# Side-chain swaps in an antibody Fv designed against a Blautia HPr family protein

Target, a PTS HPr component family protein from Blautia: MCERTVRFSEINEIKEFVSAACRCKFDIDVVSGRIVIDAKSILGMLSLNWDEELRVVYEEQDPQFENVLQKYMTS

Starting Fv: VH: QITLKESGPTLVKPTQTLTLTCTVSGFSLTDYGVNWIRQPPGKALEWLGVILLNDLKVYNAAFMSRLTITKDNSKNQVVLTMNNMDPVDTATYYCARGLSISRGHEFAYWGQGTLVTVSS VL: DIQMTQSPSSLSASVGDRVTITCKASQDISDLVAWYQQKPGKAPKLLIYDASTRATGVPDRFSGSGYGTDFTFTISSLQPEDIATYFCQQEYDITLTFGQGTKLEIK

Structure prediction before any mutation:
């Protein structure tokens, strides 16, 4: 179980994040308050208040996904 | 029970503006986005756009110059406005909602559709 | 935009037959494909999403598979009520696109 905190400033960053998530074989969740979004859903991700801090929750480490996460990590 | 229903004119003349209203029930527009999708007679479905729960609007680039989607959360209404209608825009127009809050692209709930004919 | 190309465009089969429809994406879309059934005069009905997950209440005879660009939808034993048009939809890109449909008839 891995967890990272991220924030996005524009839609193109969300597209990059979702694309990286889609290449993973494991589930990836993004949590905002009580709302849980599938990180592999572009419309789901766009629905969040993504300019605020979000929690990314996943079970496996993938080097390419981690590299994308680092770009948007807040902590 | 989740329902969506399209309403508006069924006949529009070329160059006029189409306005369709989707009235929803059984869910809140603050929790789910609503999509507009059309189907010309005998042809494939075409996604027009979506207004998301956070008021973000995303349009299909092919239509974005003449397409506007708005909503009123308190009235449970989503409104499609399409300018400069042409006979090729004749289609059944649907509003649709995704399966769950966590996803938005699997359209599990559809309105019955309304056929809009564009002719002089 | 991502093109979704279905094959065949129409199909005739007997009750009890195994039916297979394919959909090819113009780029890698992972497993992000949905399949719909549409009966004449009706709105589409979601059957399969994420290539292989059945929507709630969808009978077991409907299944899907695929990853990347090539996707398959199967009806394992065709029933009379399965007369419809079937089509795929990619779930990957912000601009959603649909296959042109496969019309299924019973003989």
């Amino acid at each position: 179980m891995c967890e990272r905190t991220v924030r996005f400033s524009e839609i193109n960053e969300i597209k990059e994040f979702v694309s990286a998530a889609c290449r993973c074989k494991f589930d990836i969740d993004v949590v905002s308050g009580r709302i849980v979004i599938d990180a592999k859903s572009i419309l789901g991700m766009l629905s969040l208040n993504w300019d605020e801090e979000l929690r990314v929750v996943y079970e496996e480490q993938d080097p390419q996904f981690e590299n994308v996460l680092q770009k948007y990590m807040t902590s | 029970q989740i329902t969506l229903k399209e309403s508006g004119p069924t006949l529009v003349k070329p160059t006029q503006t189409l306005t369709l209203t989707c009235t929803v029930s059984g869910f809140s527009l603050t929790d789910y986005g609503v999509n507009w999708i059309r189907q010309p007679p005998g042809k494939a479905l075409e996604w027009l756009g979506v207004i998301l729960l956070n008021d973000l609007k995303v349009y299909n680039a092919a239509f974005m110059s003449r397409l506007t989607i708005t909503k009123d959360n308190s009235k449970n209404q989503v409104v499609l406005t399409m300018n400069n209608m042409d006979p090729v825009d004749t289609a059944t127009y649907y509003c649709a909602r995704g399966l769950s809050i966590s996803r938005g692209h699997e359209f599990a709930y559809w309105g019955q559709g309304t056929l809009v004919t564009v002719s002089s | 935009d991502i093109q979704m190309t279905q094959s065949p465009s129409s199909l005739s089969a007997s009750v009890g037959d195994r039916v297979t429809i394919t959909c090819k994406a113009s780029q890698d879309i992972s497993d992000l494909v949905a399949w719909y059934q549409q009966k004449p005069g009706k709105a589409p009905k979601l059957l399969i999403y994420d290539a292989s997950t059945r929507a709630t209440g969808v009978p077991d005879r409907f299944s899907g598979s695929g990853y990347g660009t090539d996707f398959t939808f199967t009806i394992s034993s065709l029933q009379p009520e399965d007369i419809a048009t079937y089509f795929c939809q990619q779930e990957y890109d912000i601009t959603l696109t649909f296959g042109q449909g496969t019309k299924l008839e019973i003989k």

The site spans a target helix running from Lys15 to Arg23, a strand from Ile35 to Asp38, and a helical stretch from Ile42 to Ser47, together with adjoining loops. Binder residues carry the prefix HC (heavy chain) or LC (light chain), and unprefixed residues belong to the target. Numbering is sequential along each chain and follows no antibody scheme. All structures and binding effects are computed estimates, presumably reasonable but not measured.

## 1. HC p.Ser102Phe

This swap replaces HC Ser102 in CDR-H3, which rests against Ile37 and shares a backbone hydrogen bond with Asp38. The predicted grip is thereby loosened, and the starting Fv remains the working design. The ring reaches Val36 and Ile37, but the backbone bond disappears, as does the packing of HC Arg103 against Asp38. Added hydrophobic contact apparently cannot replace close pairing with the strand.

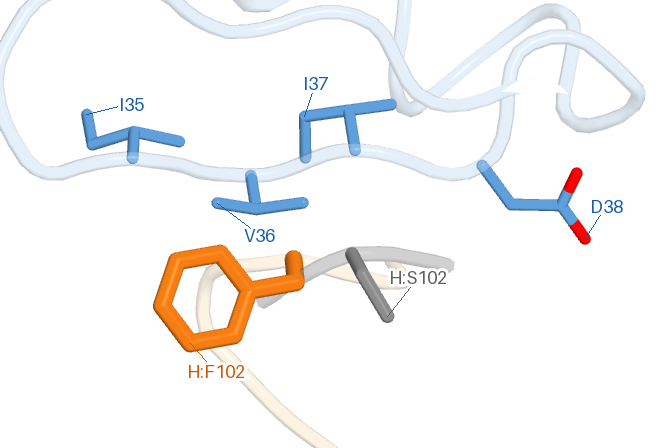
HC p.Ser102Phe, with the old side chain in gray, the new one in orange and target Ile35, Val36, Ile37 and Asp38 in blue. Each close-up shows one of several predicted models, with close polar atoms joined by dashes; the text follows the consensus of the predictions, so the two can differ.

## 2. HC p.Ile101Trp

Neighboring HC Ile101 only grazes Ile37. Following its swap to tryptophan, the Fv is predicted to bind more weakly, so isoleucine stays. The indole lies against Ile35 and Ile37, while Asp38 loses its backbone bond to HC Ser102 and its packing with HC Arg103. The bulky ring probably shifts the loop.

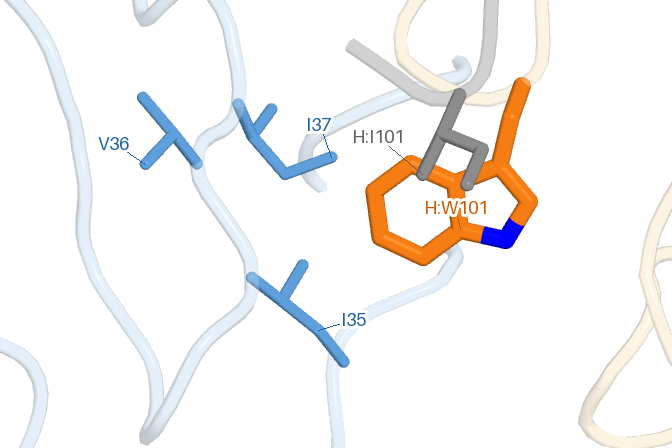
HC p.Ile101Trp beside target Ile35, Val36 and Ile37.

## 3. LC p.Ser30Tyr

In CDR-L1, LC Ser30 hydrogen-bonds to the backbone of Cys22. The computed outcome for tyrosine, compared with the working design, is a gain, and the swap is carried forward. The ring covers Cys22 and Arg23, and framework residue LC Tyr67 gains a hydrogen bond to Lys25, although LC Ile94 leaves Lys15. Broader contact with this end of the helix may account for the benefit.

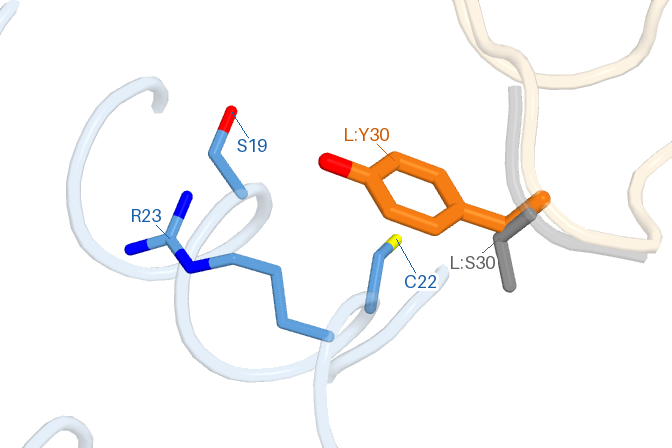
LC p.Ser30Tyr beside target Ser19, Cys22 and Arg23.

## 4. HC p.Ser102Val

Valine replaces HC Ser102, which touches Ile37 and pairs with the Asp38 backbone. In this variant the modelled hold is weaker, and serine is retained. Valine keeps the Ile37 contact and LC Ile94 regains Lys15, but the backbone bond is lost. Phenylalanine has the same defect, which suggests that this bond matters.

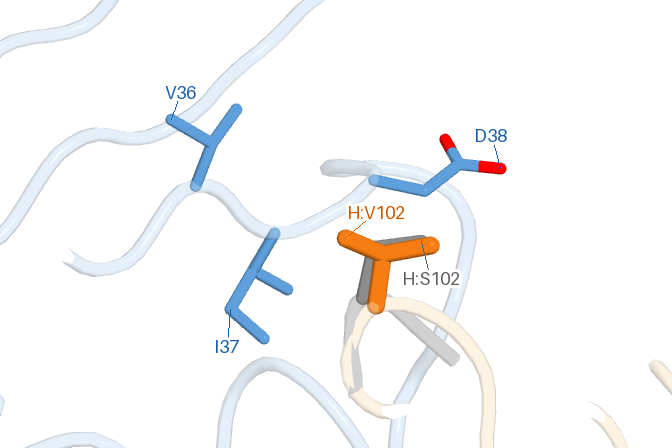
HC p.Ser102Val with target Val36, Ile37 and Asp38.

## 5. HC p.Leu53Tyr

In CDR-H2, HC Leu53 leans on Ser47. Its swap to tyrosine reads as a large loss for predicted binding and is discarded. The variant cannot be placed on the target with confidence, so no contacts explain the result. A rigid aromatic ring may simply fit poorly here.

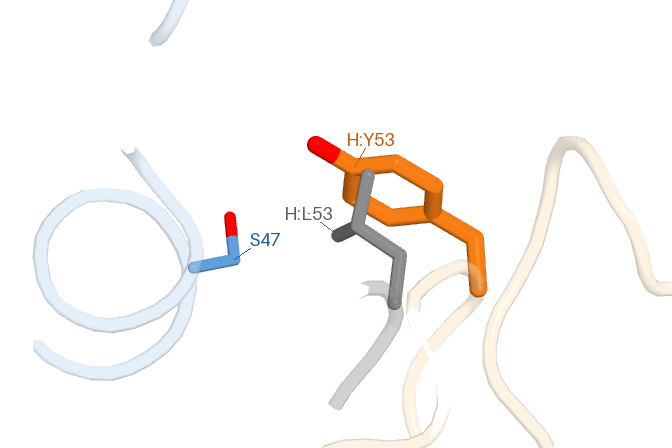
HC p.Leu53Tyr with target Ser47.

## 6. HC p.Leu53Asn

This round exchanges HC Leu53, still against Ser47, for asparagine. Predicted binding stays roughly level, and the working design keeps leucine. Asparagine preserves the contact and adds a hydrogen bond to the Ser47 backbone. Any benefit may be offset elsewhere, as LC Asp50 approaches the similarly charged Asp38 and LC Tyr67 loses its bond to Lys25.

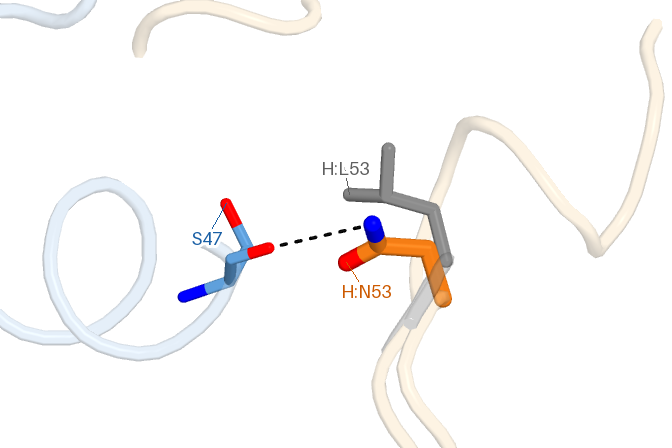
HC p.Leu53Asn with target Ser47.

## 7. HC p.His105Ile

The binder is altered by placing isoleucine at HC His105, a CDR-H3 residue that touches Ser41 and hydrogen-bonds to it. The predicted grip is greatly loosened, and the swap is dropped. Isoleucine and HC Val50 both meet Leu43, but the Ser41 bond vanishes, along with those from HC Ser102 to Asp38 and from LC Tyr67 to Lys25. This position seems to need a polar side chain.

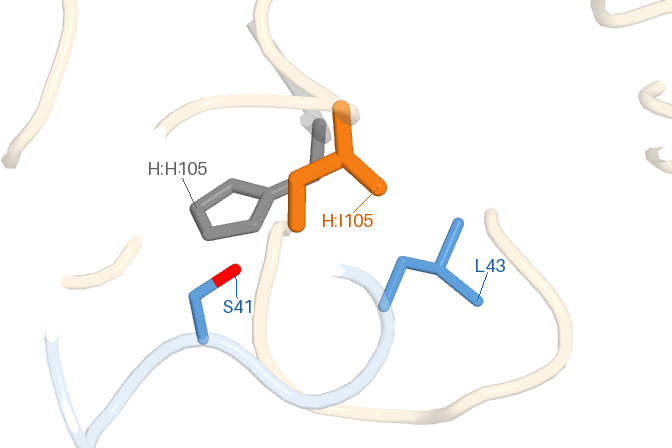
HC p.His105Ile near target Ser41 and Leu43.

## 8. LC p.Tyr92Arg

In CDR-L3, LC Tyr92 hydrogen-bonds to Ser19 and lies against Cys22. Following a swap to arginine, the Fv is expected to bind more weakly, so tyrosine stays. Arginine merely brushes Ser19 and Ile42. Its flexible, charged chain presumably cannot reproduce a flat ring bearing a well-placed hydroxyl.

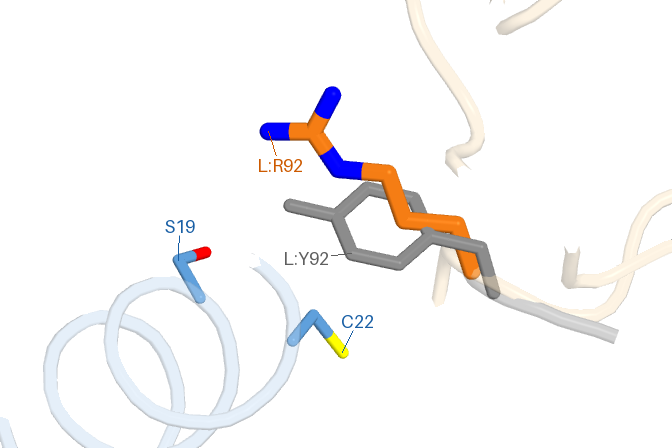
LC p.Tyr92Arg near target Ser19 and Cys22.

## 9. LC p.Tyr30Pro

Proline replaces LC Tyr30, which covers Cys22 and Arg23. Against the working design, the computed outcome is about even, and tyrosine is kept. Proline touches the same residues, suggesting that this position rewards packing without requiring an aromatic ring. The bond from LC Tyr67 to Lys25 is lost, while LC Asp28 forms a salt bridge with Arg23, LC Tyr92 settles against Ser19 and the HC Gly104 backbone bonds to Ser41.

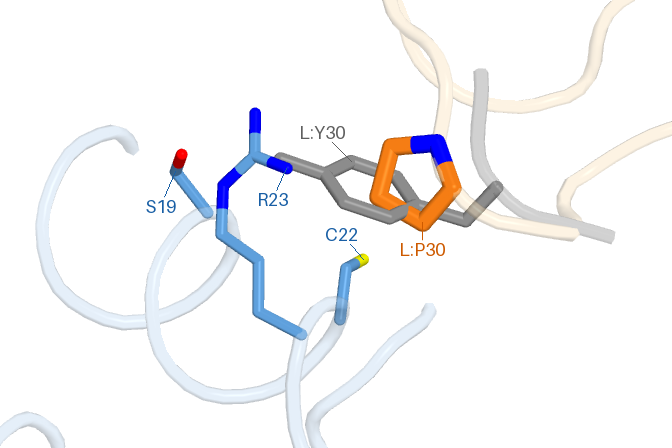
LC p.Tyr30Pro beside target Ser19, Cys22 and Arg23.

## 10. HC p.Leu52Gly

HC Leu52 in CDR-H2 makes hydrophobic contact with Leu46. In the glycine variant the modelled hold is far weaker, and leucine remains. Glycine has no stable target contact, and HC Asn54 loses its packing against Ser47 and its bonds to the Leu46 and Leu48 backbones. A new contact between LC Leu96 and Leu43 does not compensate. HC Leu52 probably both covers Leu46 and holds its own loop in shape.

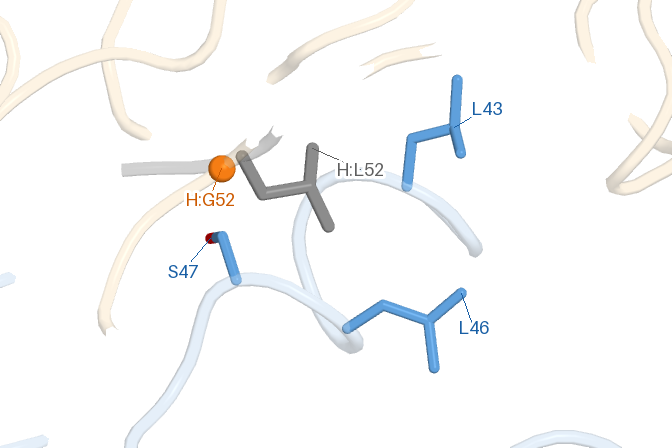
HC p.Leu52Gly with target Leu43, Leu46 and Ser47.

## 11. HC p.Leu53Arg

Arginine takes the place of HC Leu53 against Ser47. Given this swap, predicted binding rises, and it joins LC p.Ser30Tyr in the working design. Arginine touches Ser47 and hydrogen-bonds to its backbone. Asparagine does likewise without a gain, so that bond alone is no explanation. The difference may be that arginine leaves the other contacts undisturbed.

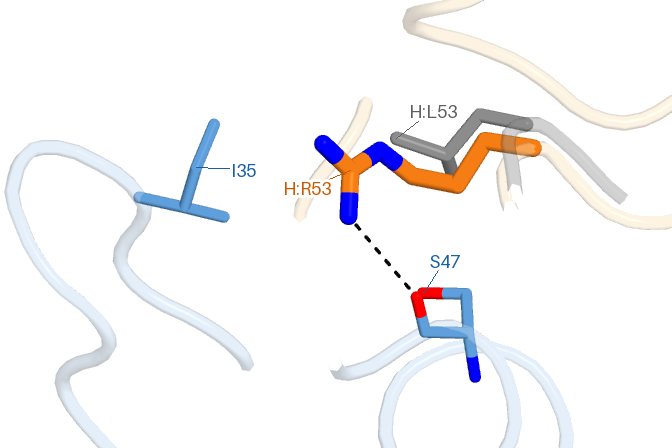
HC p.Leu53Arg with target Ile35 and Ser47.

## 12. HC p.His105Ile

This swap recurs in the updated working design, where HC His105 bonds to Ser41 and contacts both Ser41 and Leu43. It amounts to a loss for predicted binding and is not adopted. Isoleucine retains only Leu43, and HC Arg103 also parts from Ser41. As in round 7, the missing polar interaction is the likely cost.

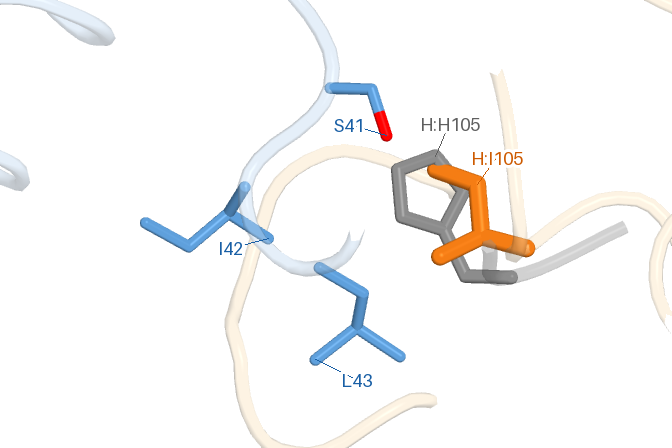
HC p.His105Ile near target Ser41, Ile42 and Leu43.

## 13. HC p.Gly104Ile

Isoleucine is introduced at HC Gly104, which makes only glancing contact with Ser41, Leu43 and Gly44. The computed grip is thereby loosened, so glycine stays. Isoleucine and HC Val50 reach Leu43, and HC His105 trades its Ser41 bond for one to the Leu43 backbone. HC Arg103 leaves Ser41, and HC Ser102 loses its pairing with Asp38. A branched side chain here appears to push CDR-H3 out of position.

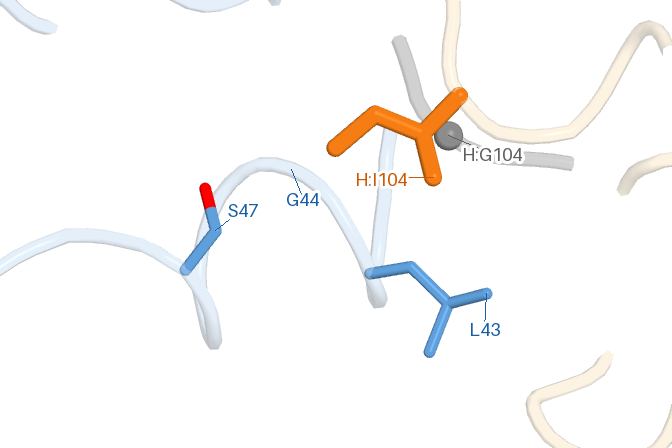
HC p.Gly104Ile near target Leu43, Gly44 and Ser47.

## 14. HC p.Ser102Lys

HC Ser102 sits against Ile37 with its backbone bonded to Asp38. Following a swap to lysine, the Fv is predicted to bind about as strongly as before, and serine is kept. Lysine runs along Val36, Ile37 and Asp38 and forms a salt bridge with target Asp29. Unlike phenylalanine and valine, it preserves the backbone bond, which seems to count for more than the added contacts.

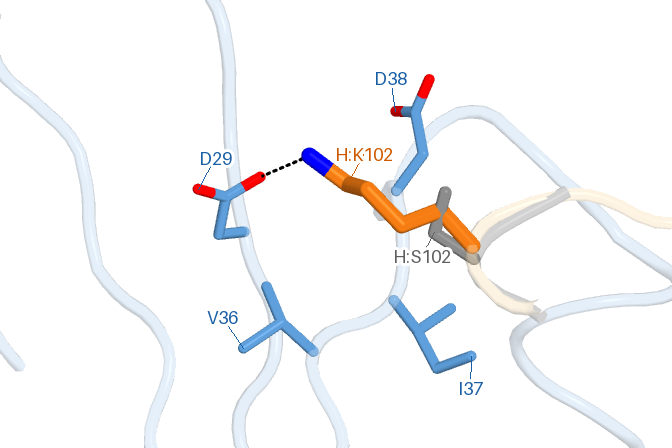
HC p.Ser102Lys with target Asp29, Val36, Ile37 and Asp38.

## 15. HC p.His105Asp

Aspartate replaces HC His105, which bonds to Ser41 and rests against Ser41 and Leu43. Relative to the working design, the predicted outcome is a gain, and the swap is adopted. Aspartate keeps these contacts and adds hydrogen bonds to the Ile42 and Leu43 backbones. These residues begin a helix, where free amide groups and the helix dipole plausibly favor a carboxylate. Nearby, HC Val50 meets Leu43, the HC Gly104 backbone bonds to Ser41, and HC Ser102 exchanges its Ile37 contact for a bond to the Val36 backbone.

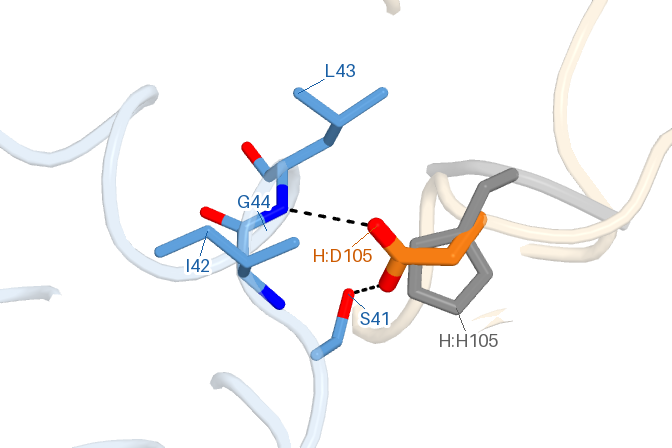
HC p.His105Asp near target Ser41, Ile42, Leu43 and Gly44.

## The resulting design and the target's preferences

The best design of the series combines HC p.Leu53Arg + HC p.His105Asp + LC p.Ser30Tyr. It is predicted to bind far better than the starting Fv, and its interface is modelled with confidence.

Final Fv: VH: QITLKESGPTLVKPTQTLTLTCTVSGFSLTDYGVNWIRQPPGKALEWLGVILRNDLKVYNAAFMSRLTITKDNSKNQVVLTMNNMDPVDTATYYCARGLSISRGDEFAYWGQGTLVTVSS VL: DIQMTQSPSSLSASVGDRVTITCKASQDIYDLVAWYQQKPGKAPKLLIYDASTRATGVPDRFSGSGYGTDFTFTISSLQPEDIATYFCQQEYDITLTFGQGTKLEIK

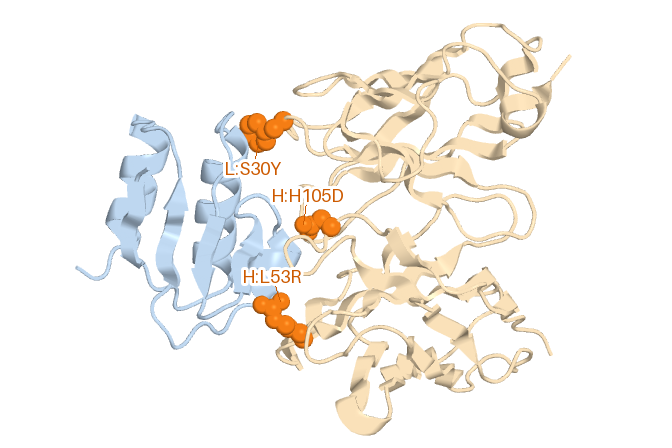
The whole final complex, with the target in pale blue, the binder in pale orange and the side chains that differ from the start as orange spheres.

The predictions favor a CDR-H3 that engages the target's backbone. Aspartate at HC 105 suits the helix start at Ile42 and Leu43, glycine at HC 104 appears to leave the loop room, and serine or lysine at HC 102 maintains the pairing with Asp38, beside the salt bridge from HC Arg103.

In CDR-H2, they favor leucine at HC 52 against Leu46 and arginine at HC 53, which lies against Ile35 and Ser47 in the final model, with HC Asn54 bonding to the nearby target backbone. On the light chain, they favor tyrosine at LC 92 against Ser19 and Cys22, and tyrosine or proline at LC 30 over Cys22 and Arg23.

They disfavor glycine at HC 52, tyrosine at HC 53 and arginine at LC 92. The most consistent predicted liability is a bulky or branched hydrophobic swap in CDR-H3 that costs a hydrogen bond to Asp38 or Ser41.